Pairing a minibinder with a strand of a universal stress protein

An exposed β-strand poses a particular chemical problem. Its backbone offers hydrogen bonds, but water already satisfies those well, so a binder that lies alongside it must also suit the surrounding side chains. At this site on a universal stress protein family protein from Micromonospora peucetia, that means a largely nonpolar surface flanked by arginines.

The target sequence: MTVLLGYVPSALGEAALRAVVEQARFRDEPVLVVNTSRGDAYADPRFAQESDLARVVRELTAEGIPHAIRQLMRGRDAAEEITEIVEAEEISLVVIGSRHRR

The starting binder, 78 residues long: SLRIEVDVTPEEYILLIEFKRLPGGRLRIIIRIYDADTGDPLFRIRAIIDLVTGEVLEVEIRRLGNTAHILPKFRVSL

Modelled complex:
Amino acid sequence: MTVLLGYVPSALGEAALRAVVEQARFRDEPVLVVNTSRGDAYADPRFAQESDLARVVRELTAEGIPHAIRQLMRGRDAAEEITEIVEAEEISLVVIGSRHRR
Amino acid sequence: SLRIEVDVTPEEYILLIEFKRLPGGRLRIIIRIYDADTGDPLFRIRAIIDLVTGEVLEVEIRRLGNTAHILPKFRVSL
């Protein structure tokens, strides 16, 4: 079983990362970090840079949490990408930060 | 594919969504909702979904702690 983190490089994404560390340690499960972009990945602020992902990896490693990174640029929203992963894999928990829509 | 929608009043929040497959083609979903700024628990949603029809068979929405926010809205579709 795996804990999935839907990550964006923002204060909201960092709050989600803290929550996933707590949950993954409690469950004794690895973390799959998913970062996705819709449309133009270079202009999309939700797309994580290598330095952002390196920081996430460093924190998970420091906490002793096994992990993998999956960065997707399929032109779909994050919810669609995460749903496909949940349907295809053994995901016990999804952790995401969310904002009100306009 | 499975689509889950949750509407809450805080502008930013953290969702913890837990899945368990049940016998008979059913899915149990537990959603815990936290305030993104304070980390306070806000709501817990428990639902049983028929994966064949997309019908919500059971739903329980519980307020956690001492929050004054209105209850979240929860919808599922396939």

All the structures and binding changes here are computed predictions, not observations.

The binder's second strand pairs with the target's backbone: Y13 with target S98, L15 with I96, I17 with V94 and F19 with S92. Binder I14, L16 and F19 also reach the target's helices, while E12 and E18 form salt bridges with target R99 and R27. A script chooses the swaps, all in the binder, and each design is compared with the template, the best sequence up to that point.

The first design combines L15I, L16F and F19M, which in silico should lower affinity sharply. On the pairing strand, I15 keeps its backbone bond, and F16 adds target A19 and L93 to leucine's contacts with Q23 and V95. M19 still reaches target V86 but loses V94 and the backbone bond to S92. A flexible chain may anchor this end less well than a ring, though crowding at 16 could also contribute.

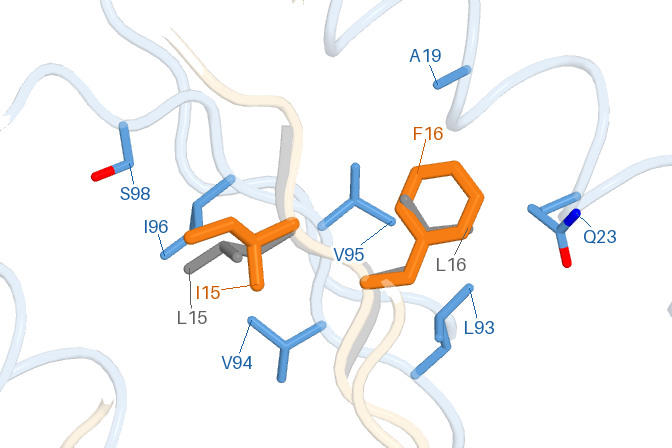
L16F and L15I near target A19, Q23, V95 and I96, with old side chains gray, new ones orange and target residues blue, as in all the close-ups. The close-ups each come from a single predicted structure, whose polar contacts are dashed; the text counts only contacts that most of the models share.

With P10A, L15I and E18D, modelled binding moves upward. Loop residue A10 only grazes target H100, as proline does. I15 keeps the backbone bond to target I96 but no longer nestles against it, and the shorter D18 still pairs with R27. Isoleucine's branched side chain favors strands, which might help, but the contacts show no clear gain. This becomes the template, with all three swaps.

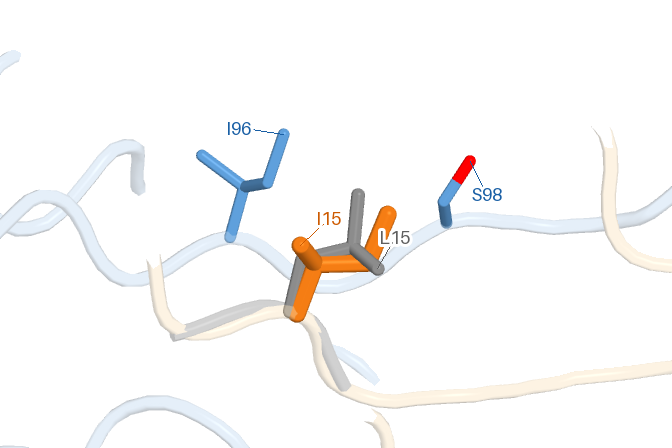
L15I beside target I96 and S98.

For E11D, D18E and L64E, the predicted call is no real difference. D11 preserves the loop's backbone bond to target H100, and E18 reaches R27 just as aspartate does. Position 64 lies in a loop with no lasting hold on the target. Either acid seems to serve at 11 and 18, and the template stays.

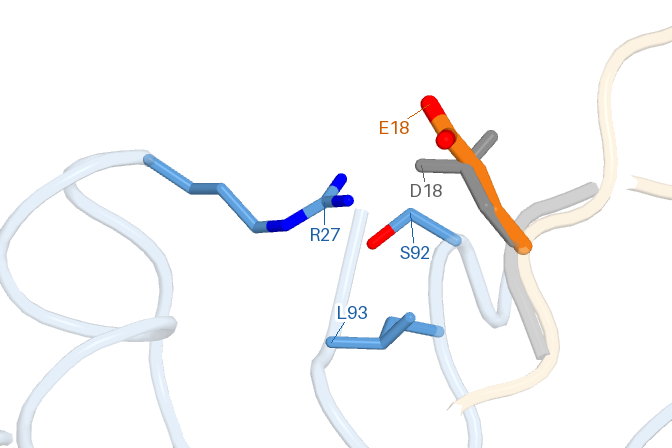
D18E near target R27, S92 and L93.

The computed outcome of L2H and R32L is an essentially unchanged complex. Near the binder's N-terminus, H2 gives up a backbone bond to target E87 and only brushes that helix. L32, on the third strand, removes a positive charge near target R27. Lost bonding and relieved repulsion may cancel, or both may matter little.

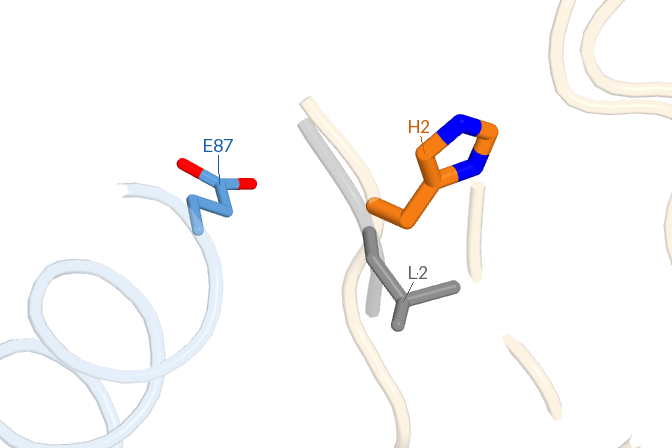
L2H beside target E87.

If E11D, I14N and R32H are introduced, binding is expected to weaken greatly. D11 keeps its backbone bond, and H32 sits clear of the target. N14 lies against target A15 and A16, as isoleucine does, but brings a polar amide to a patch of methyl groups. Shedding water there without new hydrogen-bond partners is the likeliest cost.

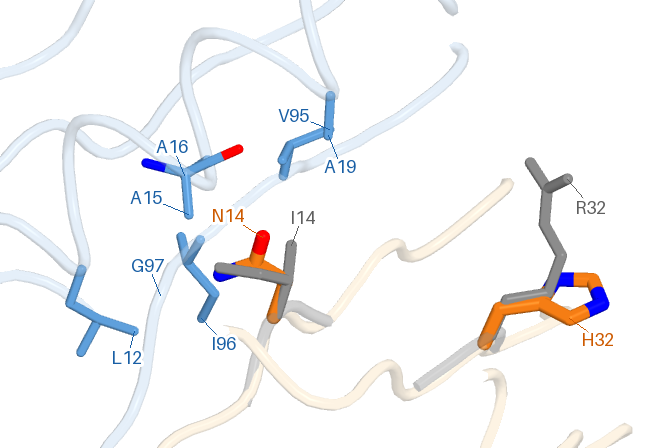
I14N and R32H, shown with target L12, A15, A16, A19 and V95.

On this prediction, E12N, L16F and F19Y would make binding much weaker. Neutral N12 loses the salt bridge to target R99, while Y19 retains phenylalanine's contacts. F16 again spreads onto target A19 and L93. That ring is common to this design and the first, suggesting that extra contact here comes with a poorer fit.

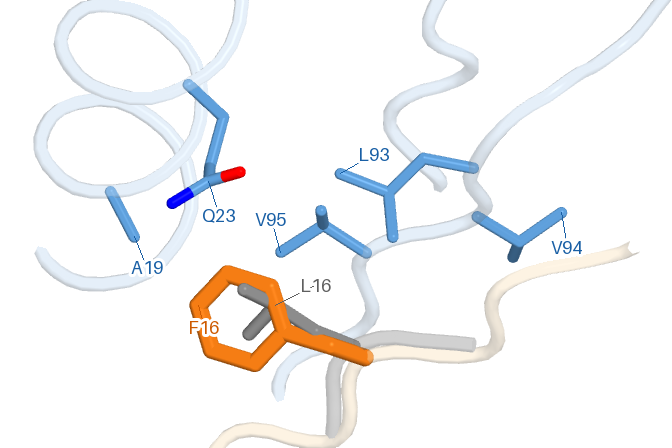
L16F among target A19, Q23, L93, V94 and V95.

Two loop swaps, V8L and E11L, should lower affinity in silico. Both positions lose their backbone bonds to target H100, and binder Y13 slips away from the side chains of S98 and R99. Since the loop's bonds belong to the backbone, the leucines probably act by changing how it lies.

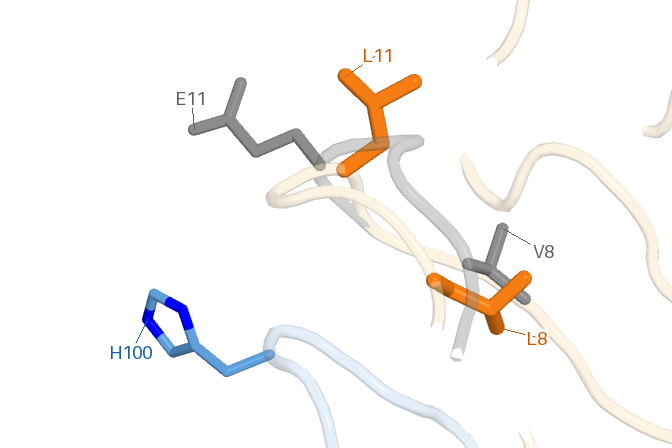
E11L and V8L around target H100.

After V8A and D18E, the model has binding moving downward. E18 keeps the salt bridge to target R27, but A8 loses the backbone bond to H100, and binder Y13 stops resting against R99. D18E has already appeared in a neutral design, so suspicion falls on the loss of valine.

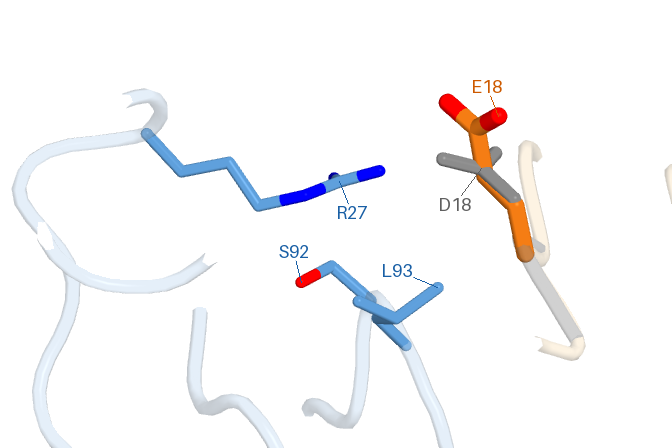
D18E with target R27, S92 and L93.

For S1H, V8A and I14M, the predicted call is far worse. H1 gains a hydrogen bond to target E87, and binder R3 finds a salt bridge with E80. But A8 lets go of target H100, Y13 loses its side-chain hold on S98 and R99, and the longer M14 shifts from target A16 to A19 while keeping A15. The N-terminal gains apparently cannot offset disruption in the loop and strand.

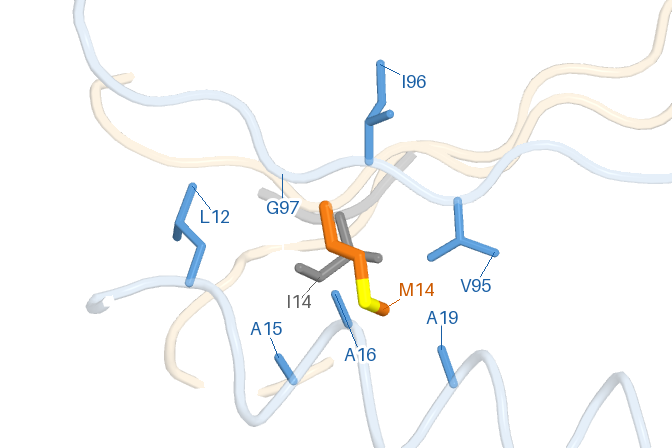
I14M facing target A15, A16 and A19.

Together, E11V, I14A and D18N are predicted to destabilize the complex severely. The model cannot place this binder reliably, so there are no new contacts to read. Chemically, alanine offers little to cover target A15 and A16, and asparagine lacks the charge that complements R27. Either could matter, as could valine in the loop.

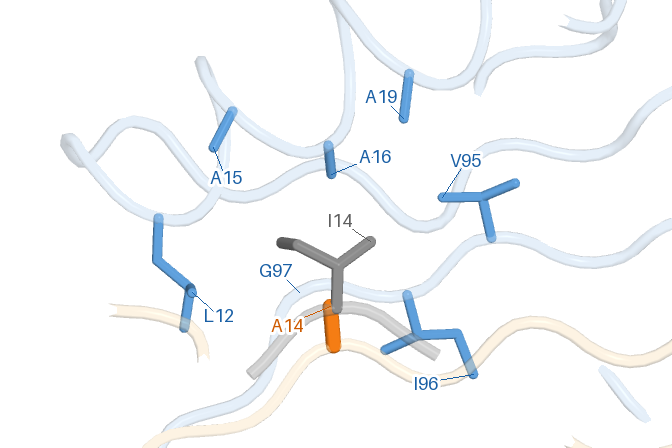
I14A, shown with target L12, A15, A16 and A19.

If E11P, I15L and D18E go in, predicted binding stays about the same. L15 regains side-chain contact with target I96, and E18 pairs with R27. Even P11 keeps the backbone bond to target H100, presumably through its carbonyl, since proline has no amide hydrogen. Reversing two of the template's swaps costs nothing evident in this combination, so the template is kept.

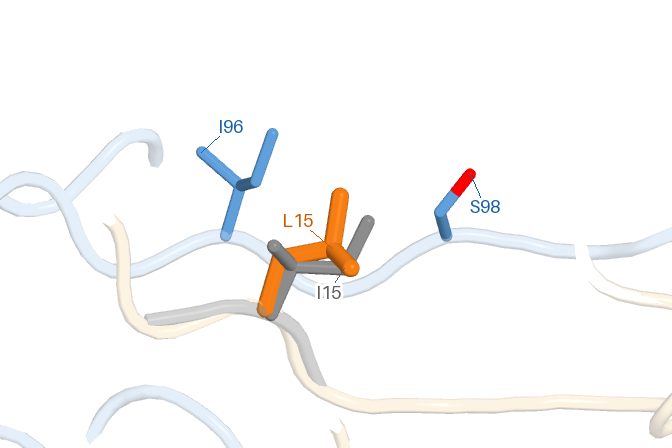
I15L beside target I96 and S98.

On this prediction, S1A and E12K would make little difference to binding. A1 skims target E87 much as serine does. K12 replaces the salt bridge to target R99 with a pairing of like charges, yet still lies against that arginine. Perhaps contact along the side chain counts for more here than the charge at its tip.

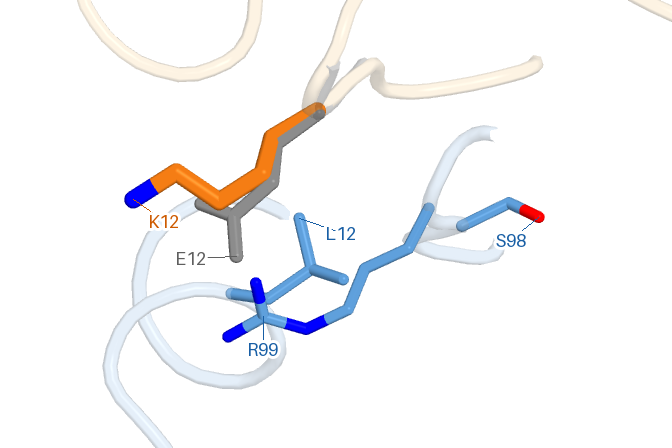
E12K near target L12, S98 and R99.

In silico, I14F, L16W and F19Y should cut affinity drastically. No trustworthy arrangement of the complex emerges. In the template, positions 14 and 16 meet the helix carrying target A15, A16 and Q23, and large rings there plausibly hold the two strands too far apart to pair. Tyrosine is the mildest of the three changes.

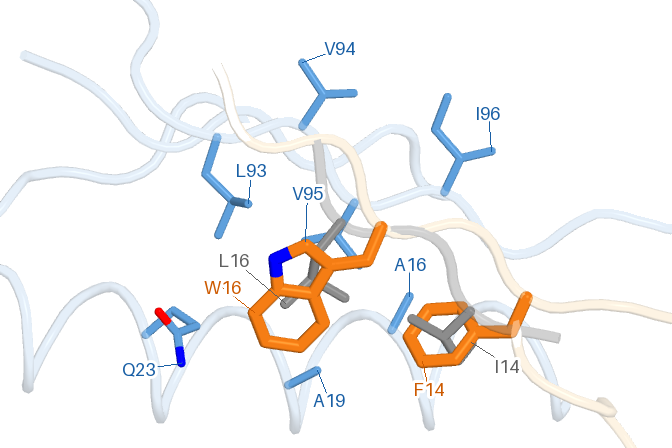
I14F and L16W, shown with target A16, A19, Q23 and V95.

With T9A, F19Y and K73D, modelled binding moves up. Y19 keeps the ring's contacts with target V86 and V94 and the backbone bond to S92. Loop residue A9 remains at the fringe of target H100, which binder Y13 now also touches. D73, on the sixth strand, has no consistent target contact, though extra negative charge might suit an arginine-flanked site. No single swap can take the credit, and all three enter the template.

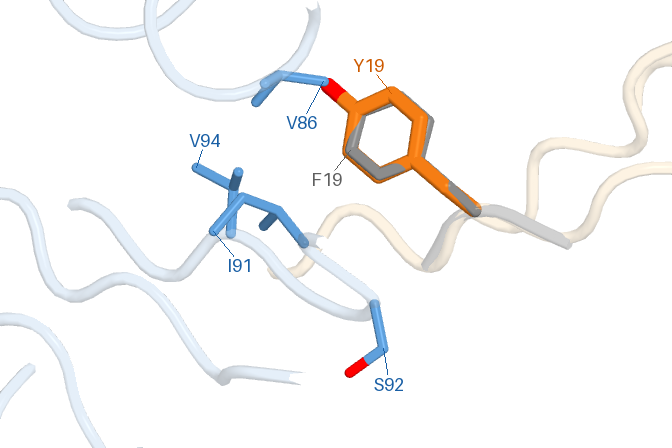
F19Y beside target V86, I91, S92 and V94.

For E11D, Y19F and I33T, the computed call is worse. D11 and F19 preserve their predecessors' contacts, although binder Y13 loses touch with target H100. Position 33, on the third strand, is off the interface before and after. Polar threonine there might loosen the binder's own packing.

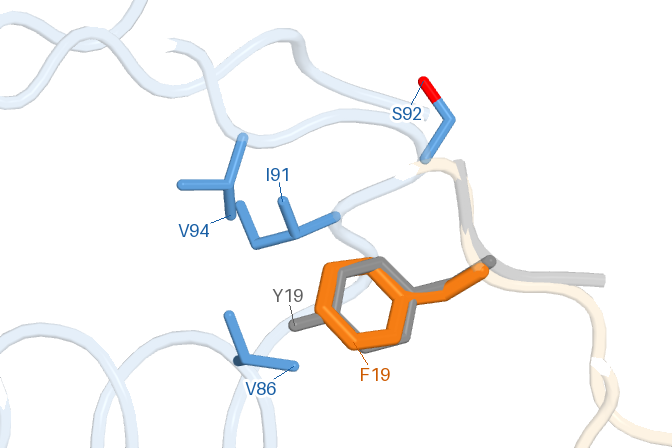
Y19F near target V86 and V94.

The pair S1N and L2Q is predicted to destabilize the complex. Both residues leave the target helix bearing T83 and E87, and the backbone bond to E87 goes with them. Farther off, hydrogen bonds from binder V8 to target H100 and from Y13 to S98 also vanish. The earlier L2H design loses the E87 bond with no net cost, so this wider loosening may be what matters.

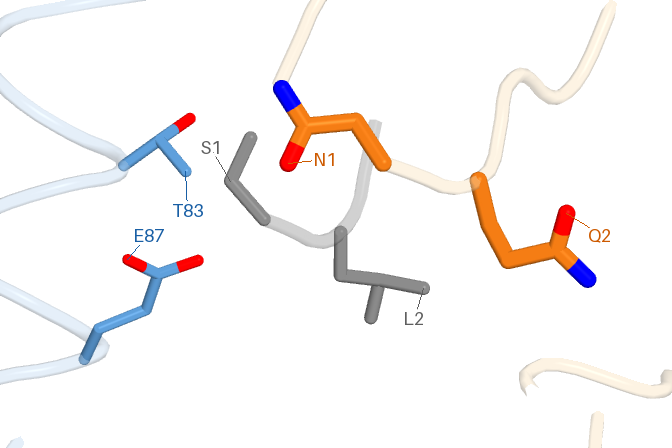
S1N and L2Q near target T83 and E87, with the old binder laid onto the new pose.

If only E11D and Y19F are introduced, binding is expected to stay roughly level. Both positions keep their contacts, and binder Y13 again parts from target H100. This is the earlier three-swap design without I33T, which points to the threonine as the cause of that decline. The tyrosine hydroxyl at 19 looks dispensable, but the template is unchanged.

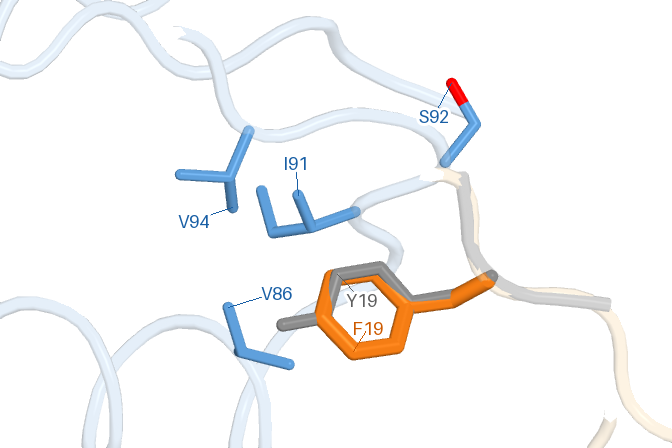
Y19F with target V86, I91, S92 and V94.

On this prediction, Y19F and H69L would make binding stronger. F19 holds target V86, V94 and S92 as tyrosine does, and binder Y13 gives up its contact with H100. Position 69 is in a loop that makes no sustained contact with the target either way. Y19F has just appeared in a neutral design, so H69L is the likelier contributor, though the contacts do not say why. Both swaps are kept.

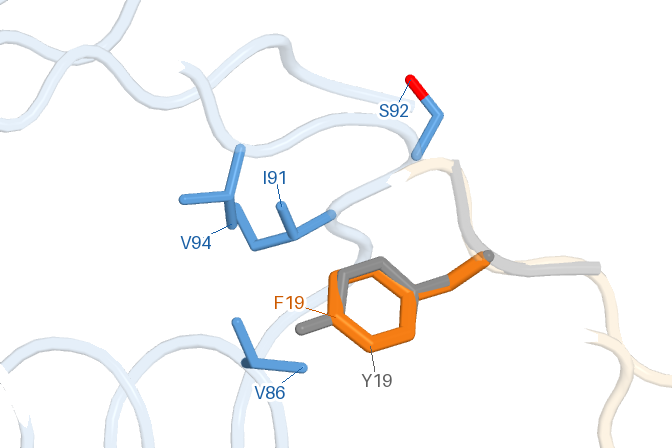
Y19F against target V86 and V94, near S92.

That design is the best overall, predicted to bind far better than the start and with a confidently modelled interface. It carries T9A, P10A, L15I, E18D, H69L and K73D, with position 19 back at phenylalanine.

The final sequence: SLRIEVDVAAEEYIILIDFKRLPGGRLRIIIRIYDADTGDPLFRIRAIIDLVTGEVLEVEIRRLGNTALILPDFRVSL

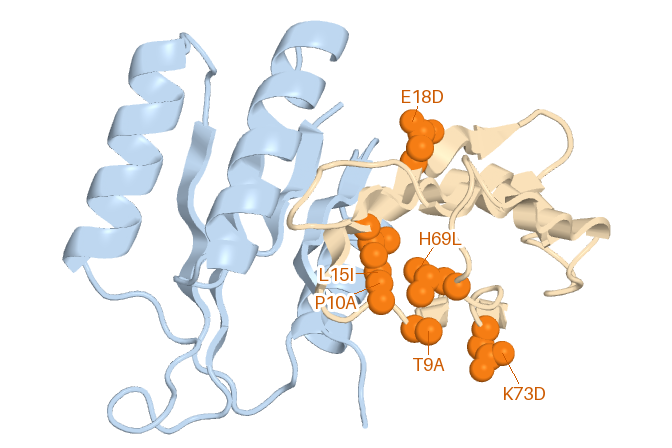
The final complex, with the target pale blue, the binder pale orange and the side chains that differ from the start as orange spheres.

For this target, the predictions favor an intact binder strand whose positions 13, 15, 17 and 19 pair with target S98, I96, V94 and S92. They favor medium-sized aliphatic side chains facing the helix: I14 against target A15 and A16, and L16 against Q23 and V95. Every design that alters either fares far worse, though always alongside other swaps. Position 19 suits a phenylalanine or tyrosine ring over target V86 and V94, position 15 takes leucine or isoleucine, and either acid at 18 pairs with target R27.

In the loop, the predictions favor keeping V8 and the backbone bonds to target H100, while the charges at binder positions 11 and 12 look negotiable. The things to avoid are polar, tiny, long or aromatic replacements at 14, rings at 16, and probably methionine at 19 and a doubly polar start to the chain. Away from the interface, I33 is worth preserving too, probably because it supports the fold that presents the strand.